# Substitutions in a minibinder against a bacterial ECF sigma factor

The target is a bacterial RNA polymerase sigma-70 factor of the ECF subfamily, a class of proteins that direct the polymerase to particular promoters.

Target sequence: MNSNSDKALMMKVKNGDLDKLGLLFERYHRPLFGYFYRMSKEQEVSEDLVQSVFERLLKYRQTYSGDGKFSTWLFSIARNAHIDHYRKEQRNGVTLEIDENRLEAEDNGQELLVRNKADKKEILEKALDLLEEEKREIIILSRYEGLKYKEIAELYDTTEGAVKVKMFRAMKELKNLVNQIDKDCSYG

The site lies on helices of the target. It combines hydrophobic side chains (Leu21, Phe25, Phe54 and Leu58) with a polar, largely acidic stretch (Glu44, Glu47, Asp48, Gln51 and Glu55) and further charged residues, including Asp19, Lys59 and Arg61.

Starting binder sequence: MSQKERILIQIDRFKSSLKKLERDTSDLEVIKGFQKLRANYFAKEISKLKGINVEVEQVKLNYFKIFINGDKEGREVSLDELLEIFKELL

This is the structural model for those sequences.
């Protein structure tokens, strides 16, 4: 059982046993897709970025020190892949704007959404989409991916105290957005 | 989107990512590891979706054995043939 721990598997990958990467993929490909998809709502991009994470893991396997949790290191790769993708899109003149008309087009199926307005999950995900990217990400990392504040502080190169403040502000704004969306659906 | 359609898209995306990886690195062990990773993933997803047992074993770069429903001998195929077999099984 201990031979299947993330750290033990990654140390084997680092030492040339690339066969062990499959176990790490089974553990993390769905959490990684969830991270990318909640960040952007782009299914194809999210699938591509999951593949990119494991490509990068293979290429940079020697940089894994083993000092922290494997998942923290993996999400540092994921975050960099996300940033690189969207920064490259900007340089090529392609703007991946979240089109307010597209978001309202999903909400413009409001007859169907009114039938689902009691679905707290849909309201929460819409509220996440309205948050600034930085606030959205910290909620995703903490609440969906289960990183502890210390681990997020390492990822952001900041203090745990700063992470707590950012999380408090992000959750407060999320709650306000959820309440606003729920109120608007009640009149629709 | 059905699970079948999702897997088909993932196969096409894998082919594109593999071509990019082959251009970006000369480390054949990285390419081999990525092929193994993705082939095993597709075999497992197809097995779950179709209720069959599909297993793969990488023989060397670009070549695999595929085992279907307990076939102990398997069939050696190129990576391209393997991906077509995956599409046919779906």
């Amino acid at each position: 059982m201990n031979s299947n721990s993330d750290k033990a598997l990654m140390m084997k990958v680092k030492n040339g046993d690339l066969d062990k990467l499959g176990l790490l993929f089974e553990r993390y490909h769905r959490p990684l897709f969830g991270y990318f998809y909640r960040m952007s709502k782009e299914q194809e991009v999210s699938e591509d970025l999951v593949q990119s994470v494991f490509e990068r893991l293979l290429k940079y396997r020697q940089t894994y020190s083993g000092d922290g949790k494997f998942s923290t290191w993996l999400f540092s790769i994921a975050r960099n892949a996300h940033i690189d993708h969207y920064r490259k899109e900007q340089r090529n003149g392609v703007t991946l704007e979240i089109d307010e008309n597209r978001l309202e087009a999903e909400d413009n199926g409001q007859e169907l959404l009114v039938r689902n307005k009691a679905d707290k999950k849909e309201i929460l995900e819409k509220a996440l989409d309205l948050l600034e990217e930085e606030k959205r990400e910290i909620i995703i990392l903490s609440r969906y991916e289960g990183l502890k504040y210390k681990e997020i502080a390492e990822l952001y190169d900041t203090t745990e105290g700063a992470v707590k403040v950012k999380m408090f502000r992000a959750m407060k704004e999320l709650k306000n957005l959820v309440n606003q969306i729920d109120k608007d659906c009640s009149y629709g | 989107m059905s699970q079948k359609e999702r897997i088909l898209i993932q196969i096409d995306r894998f082919k594109s990512s593999l071509k990019k990886l082959e251009r970006d690195t000369s480390d054949l062990e990285v390419i081999k590891g990525f092929q193994k990773l993705r082939a095993n993933y597709f075999a497992k997803e197809i097995s779950k979706l179709k209720g069959i047992n599909v297993e793969v074993e990488q023989v060397k770069l670009n070549y695999f054995k595929i085992f279907i429903n307990g076939d102990k001998e398997g069939r050696e195929v190129s990576l391209d043939e393997l991906l077509e077999i995956f599409k046919e099984l779906l």

This 90-residue minibinder meets the site mainly through its helices 1 and 2. Each trial alters the working design, meaning the best one so far, and is compared with it. All structures and binding effects here are computed, and experiments would be needed to confirm them.

## Trial 1: E29R

Problem: What happens when E29R reverses a charge in helix 2 of the binder?

Solution: The variant is predicted to bind worse. The binder's Glu29 only grazes target Leu18, and with arginine the complex cannot be modelled reliably. So slight a contact does not explain the result, although an added positive charge may be unwelcome near target Arg61. Glu29 stays.

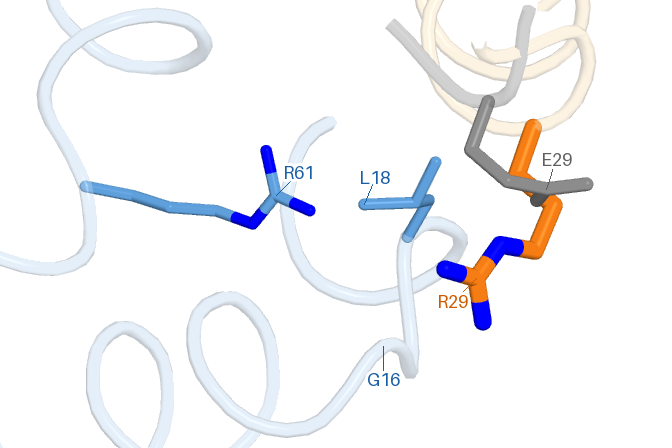
E29R is shown with the old side chain in gray, the new one in orange, and target Gly16, Leu18 and Arg61 in blue. These views use one predicted model apiece and draw its polar contacts as dashes; the text counts only contacts that most of the models share.

## Trial 2: Q10K

Problem: Q10K replaces a neutral amide in helix 1 with a positive side chain. How does the design fare?

Solution: Predicted binding is reduced. The binder's Gln10 lies against target Glu47 and hydrogen-bonds to it. Lysine might seem a natural partner for that glutamate, but the variant has no dependable placement on the target. A nearby opposite charge is apparently not enough to make lysine fit, and Gln10 is retained.

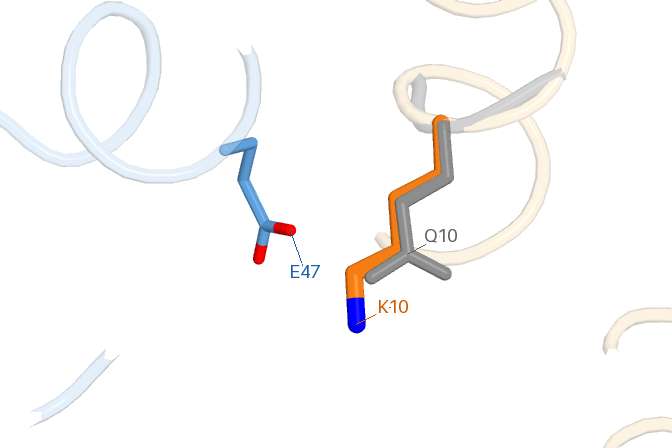
Q10K is overlaid on the earlier design's pose, beside target Glu47.

## Trial 3: L37Q

Problem: What is the effect of L37Q, which puts a polar side chain of similar size into helix 2?

Solution: The substitution is predicted to impair binding. The binder's Leu37 nestles against target Leu21, Phe25 and Phe54, whereas the glutamine variant yields no trustworthy bound structure. An amide here would probably give up water without finding hydrogen-bond partners among these hydrophobic side chains. The working design keeps Leu37.

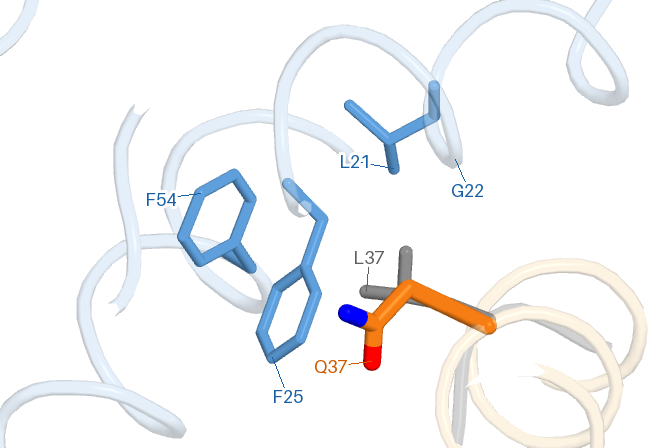
L37Q is overlaid on the earlier design's pose, with target Leu21, Gly22, Phe25 and Phe54.

## Trial 4: Q10R and L21D

Problem: Q10R and L21D add opposite charges to helix 1. What do they do together?

Solution: This variant is predicted to bind worse. Beforehand, binder Gln10 hydrogen-bonds to target Glu47 and binder Leu21 brushes target Lys59; afterward, the binder's position is uncertain. The result agrees with Q10K in suggesting that position 10 is a poor place for a long, positive side chain, but the aspartate could also be responsible. Neither substitution is kept.

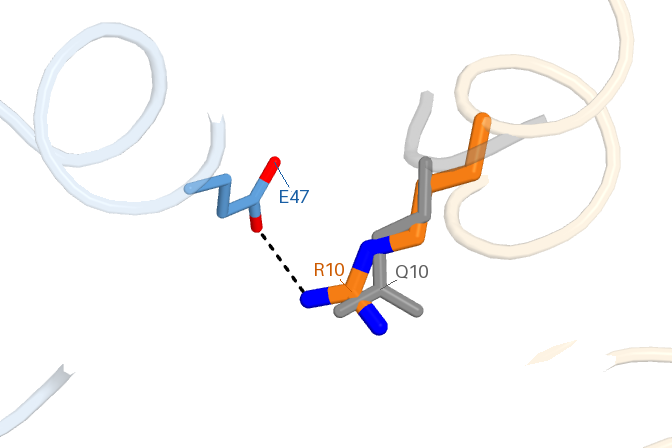
Q10R is shown next to target Glu47.

## Trial 5: R13Q

Problem: R13Q removes a positive charge from helix 1. Which way does the prediction move?

Solution: The variant is predicted to bind far better. The binder's Arg13 forms salt bridges with target Glu44 and Asp48 and rests against Asp48. Gln13 instead hydrogen-bonds to the backbone of Glu44 and fits against Glu47 and Asp48. The binder's backbone at Gln13 and Phe14 also gains hydrogen bonds to target Gln51.

A plausible reading is that the shorter side chain lets helix 1 settle more favorably. Exposed salt bridges often contribute little, because water already solvates the charges well. R13Q enters the working design.

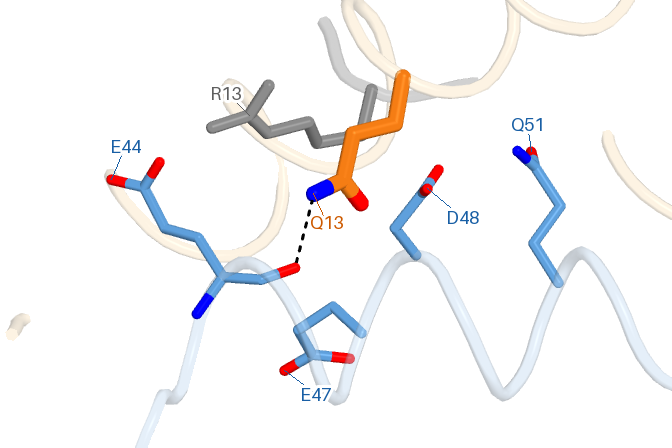
R13Q is shown among target Glu44, Glu47, Asp48 and Gln51.

## Trial 6: Q13R and S17T

Problem: What follows when Q13R returns arginine to helix 1 while S17T adds a methyl group one turn along?

Solution: Predicted binding is greatly reduced. In the working design, Gln13 engages target Glu44, Glu47 and Asp48, and Ser17 hydrogen-bonds to target Gln51. The variant cannot be placed with confidence, so its contacts are unknown. Given trial 5, arginine is the likelier cause, though threonine is not tested alone. Both substitutions are dropped.

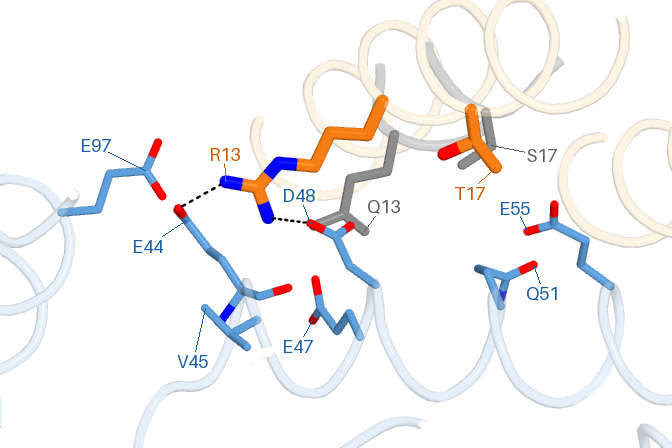
Q13R and S17T are shown with target residues including Glu44, Glu47, Asp48, Gln51 and Glu55.

## Trial 7: Q10S and F34W

Problem: Q10S shortens a side chain in helix 1, and F34W enlarges a ring in helix 2. What is the combined effect?

Solution: The pair is predicted to impair binding severely. Binder Gln10 contacts target Glu47, while binder Phe34 lies across target Gln51, Glu55 and Leu58. No reliable arrangement emerges for the variant. Serine may fall short of Glu47, or tryptophan may be too bulky for its space, and this trial alone cannot separate those explanations. The working design is unaltered.

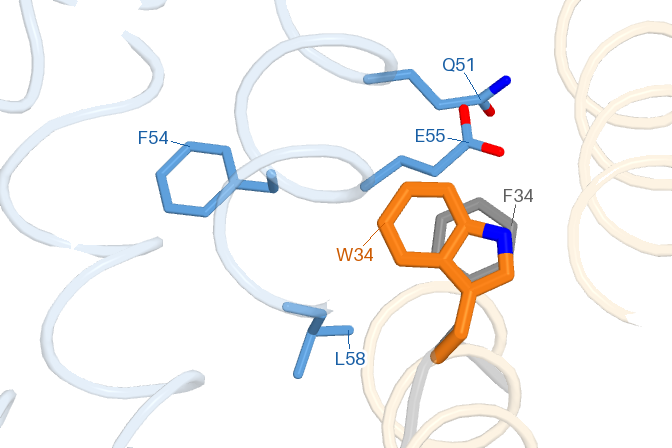
F34W is shown with target Gln51, Phe54, Glu55 and Leu58.

## Trial 8: R38Y

Problem: How does the design respond when R38Y trades a charge in helix 2 for an aromatic ring?

Solution: Predicted binding is improved. The binder's Arg38 touches target Gln51 and hydrogen-bonds to it. Tyr38 gives up that bond but still touches Gln51 and also reaches target Phe25, so wider coverage of the hydrophobic surface probably accounts for the gain.

Helix 1 adjusts too. Target Gln51 loses its hydrogen bonds with binder Ser17 and the Gln13 backbone, and bonds to the Gln10 backbone instead. Binder Asp24 comes near the like charge of target Glu55, a possible cost that appears to be outweighed. R38Y is carried forward.

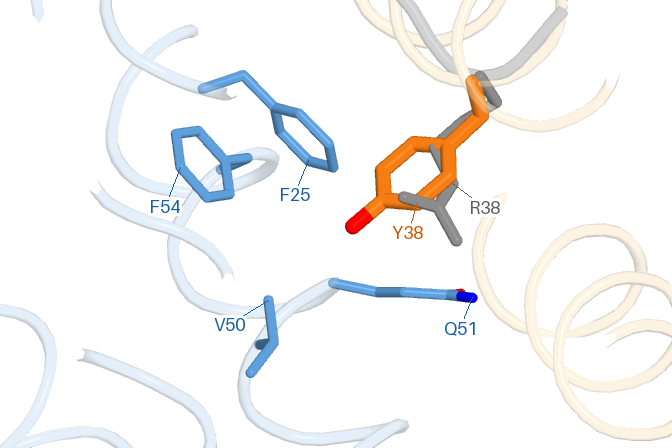
R38Y is shown with target Phe25, Val50, Gln51 and Phe54.

## Trial 9: Y41H

Problem: Y41H places a smaller, more polar ring in helix 2. What is the result?

Solution: Predicted binding is essentially unchanged. The binder's Tyr41 leans on target Phe25 and His29, whereas His41 keeps only Phe25. Elsewhere, binder Lys44 comes into contact with target Glu26. Either the His29 contact matters little or the new contact offsets its loss. Tyr41 remains.

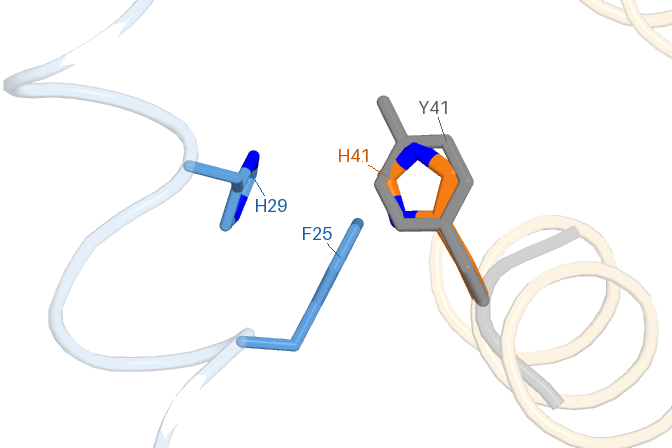
Y41H is shown beside target Phe25 and His29.

## Trial 10: F14I

Problem: What does F14I do by swapping a ring in helix 1 for a branched aliphatic side chain?

Solution: The variant is predicted to bind worse. The binder's Phe14 hydrogen-bonds to target Gln51 through its backbone. Ile14 simply rests against Gln51, while binder Ser17 regains a hydrogen bond to that residue. This exchange does not clearly explain the decline; isoleucine, which branches close to the backbone, may support the local structure less well. Phe14 stays.

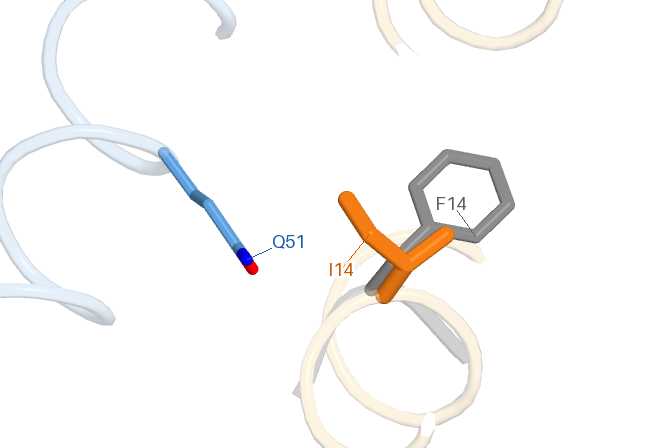
F14I is shown next to target Gln51.

## Trial 11: S17T and V30A

Problem: S17T enlarges a side chain in helix 1 while V30A trims one in helix 2. How does the pair fare?

Solution: Together they are predicted to improve binding. Binder Ser17 only skims target Asp48, Gln51 and Glu55, but Thr17 sits against Glu55. Binder Val30 contacts target Leu58 and Lys59, and Ala30 retains Leu58. Binder Phe34 now reaches target Phe54, while binder Tyr41 loses target His29.

The pair may let Phe34 settle further into the hydrophobic surface, though neither substitution can be credited alone. Threonine's acceptability here also points to arginine as the difficulty in trial 6. Both substitutions join the working design.

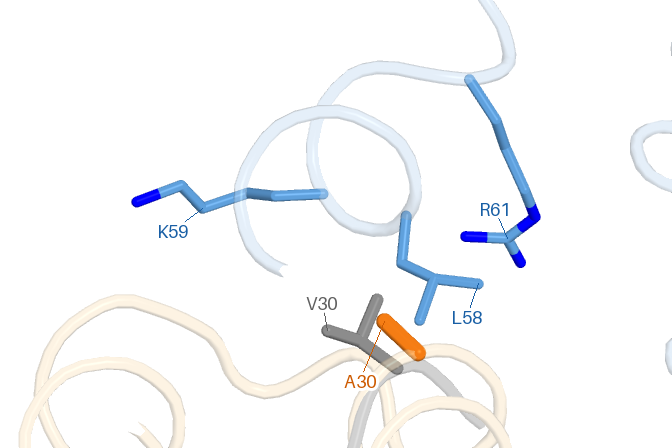
V30A is shown with target Leu58, Lys59 and Arg61.

## Trial 12: Q13L

Problem: What happens when Q13L makes this helix 1 position hydrophobic?

Solution: The variant is predicted to bind about as well as the working design. The binder's Leu13 cannot make glutamine's hydrogen bond to the backbone of target Glu44, but it still lies against Glu47 and Asp48. Binder Tyr41 also recovers its contact with target His29. Fit at position 13 seems to matter more than that hydrogen bond. Gln13 is retained.

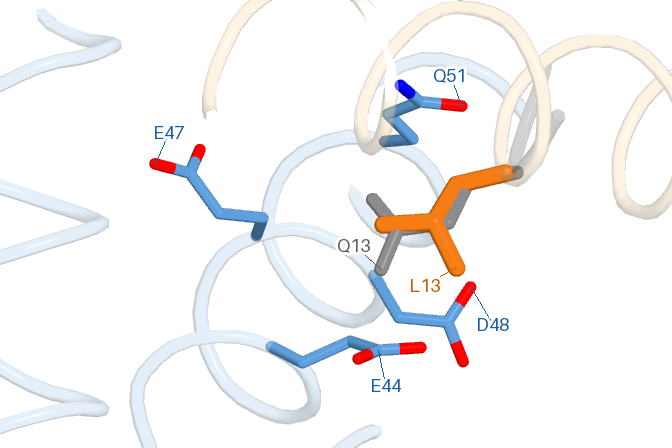
Q13L is shown among target Glu44, Glu47, Asp48 and Gln51.

## Trial 13: Y41V

Problem: Y41V replaces a ring in helix 2 with a small hydrophobic group. What is the effect?

Solution: Predicted binding stays about the same. The binder's Val41 touches target Phe25 as tyrosine does, although binder Gln13 loses contact with target Glu47. Taken with Y41H, this suggests that quite different side chains can supply the Phe25 contact. The working design keeps Tyr41.

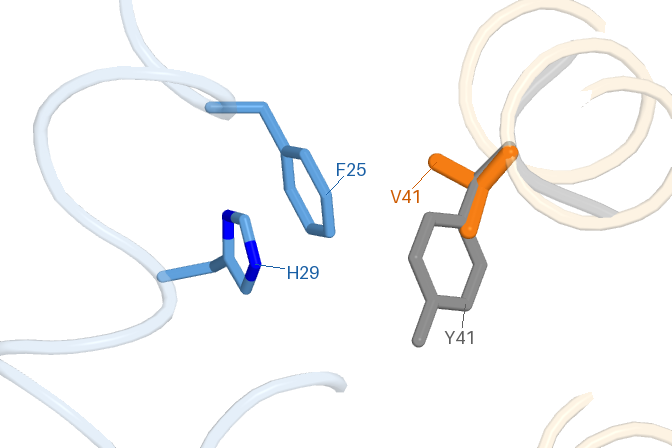
Y41V is shown beside target Phe25 and His29.

## Trial 14: Q10S

Problem: How does the helix 1 substitution Q10S behave on its own?

Solution: It leaves predicted binding roughly unchanged. Binder Gln10 rests on target Glu47 and bonds through its backbone to target Gln51. Ser10 keeps the backbone bond and adds a side-chain hydrogen bond to Gln51, perhaps compensating as both it and binder Gln13 lose their packing against Glu47. This makes F34W the likelier cause in trial 7, although the working design has changed since then. Q10S is not adopted.

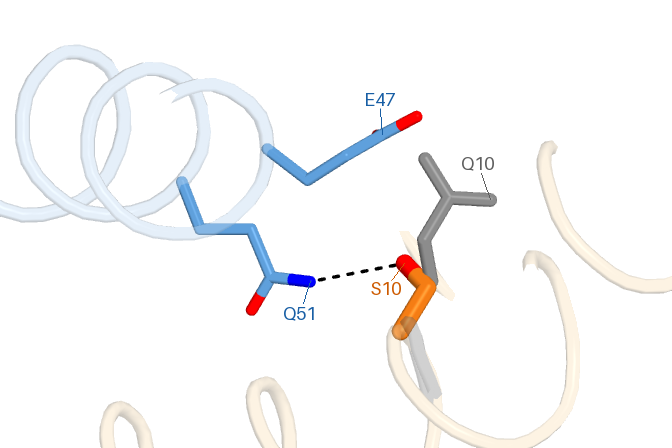
Q10S is shown with target Glu47 and Gln51.

## Trial 15: Q13E

Problem: Q13E adds a negative charge to helix 1 with little change of shape. What follows?

Solution: Predicted binding is about the same. Like glutamine, the binder's Glu13 fits against target Glu47 and Asp48, but its hydrogen bond goes to the backbone of Asp48 instead of Glu44. Its charge lies close to that of Asp48 without an evident net penalty. Since glutamine, leucine and glutamate perform alike, moderate size appears more important here than polarity. Gln13 stays.

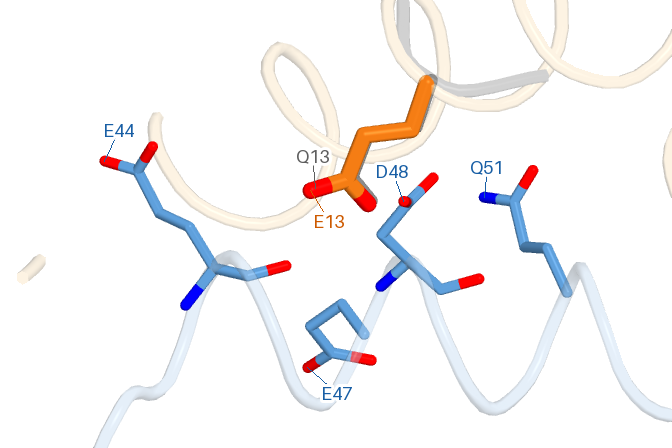
Q13E is shown among target Glu44, Glu47, Asp48 and Gln51.

## The resulting design

The best design overall comes from trial 11 and carries R13Q, S17T, V30A and R38Y. It is predicted to bind far better than the start, and its interface is modelled with confidence.

Final binder sequence: MSQKERILIQIDQFKSTLKKLERDTSDLEAIKGFQKLYANYFAKEISKLKGINVEVEQVKLNYFKIFINGDKEGREVSLDELLEIFKELL

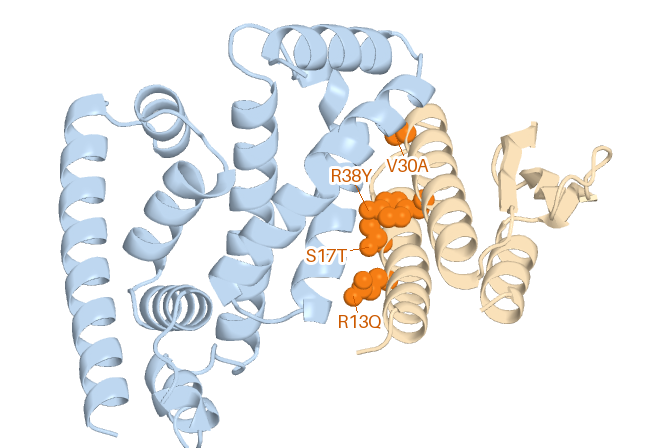
The whole final complex is shown with the target in pale blue, the binder in pale orange, and side chains that differ from the start as orange spheres.

## What this target wants from a binder

On helix 2, the predictions favor hydrophobic and aromatic side chains. Binder Leu37 covers target Leu21, Phe25 and Phe54; binder Phe34 meets target Phe54, Glu55 and Leu58; and binder Tyr38 spans target Phe25 and Gln51. Position 41 is more permissive, accepting tyrosine, histidine or valine.

On helix 1, they favor close fit over charge matching along the target's acidic stretch. Binder position 13 suits a medium-sized side chain, position 10 accepts glutamine or serine, and position 14 prefers phenylalanine to isoleucine. The backbone at positions 10 and 14 hydrogen-bonds to target Gln51. Thr17 is favored in combination with Ala30 on helix 2.

Around this core, binder Asp24, Asp27, Lys36 and Lys44 form modelled salt bridges with target Lys59, Arg61, Asp19 and Glu26, respectively, though no trial tests their value.

The predictions argue against arginine at binder positions 13, 29 and 38, lysine at 10 and glutamine at 37. Arginine at 10, aspartate at 21 and tryptophan at 34 are also suspect, but only on the evidence of paired substitutions.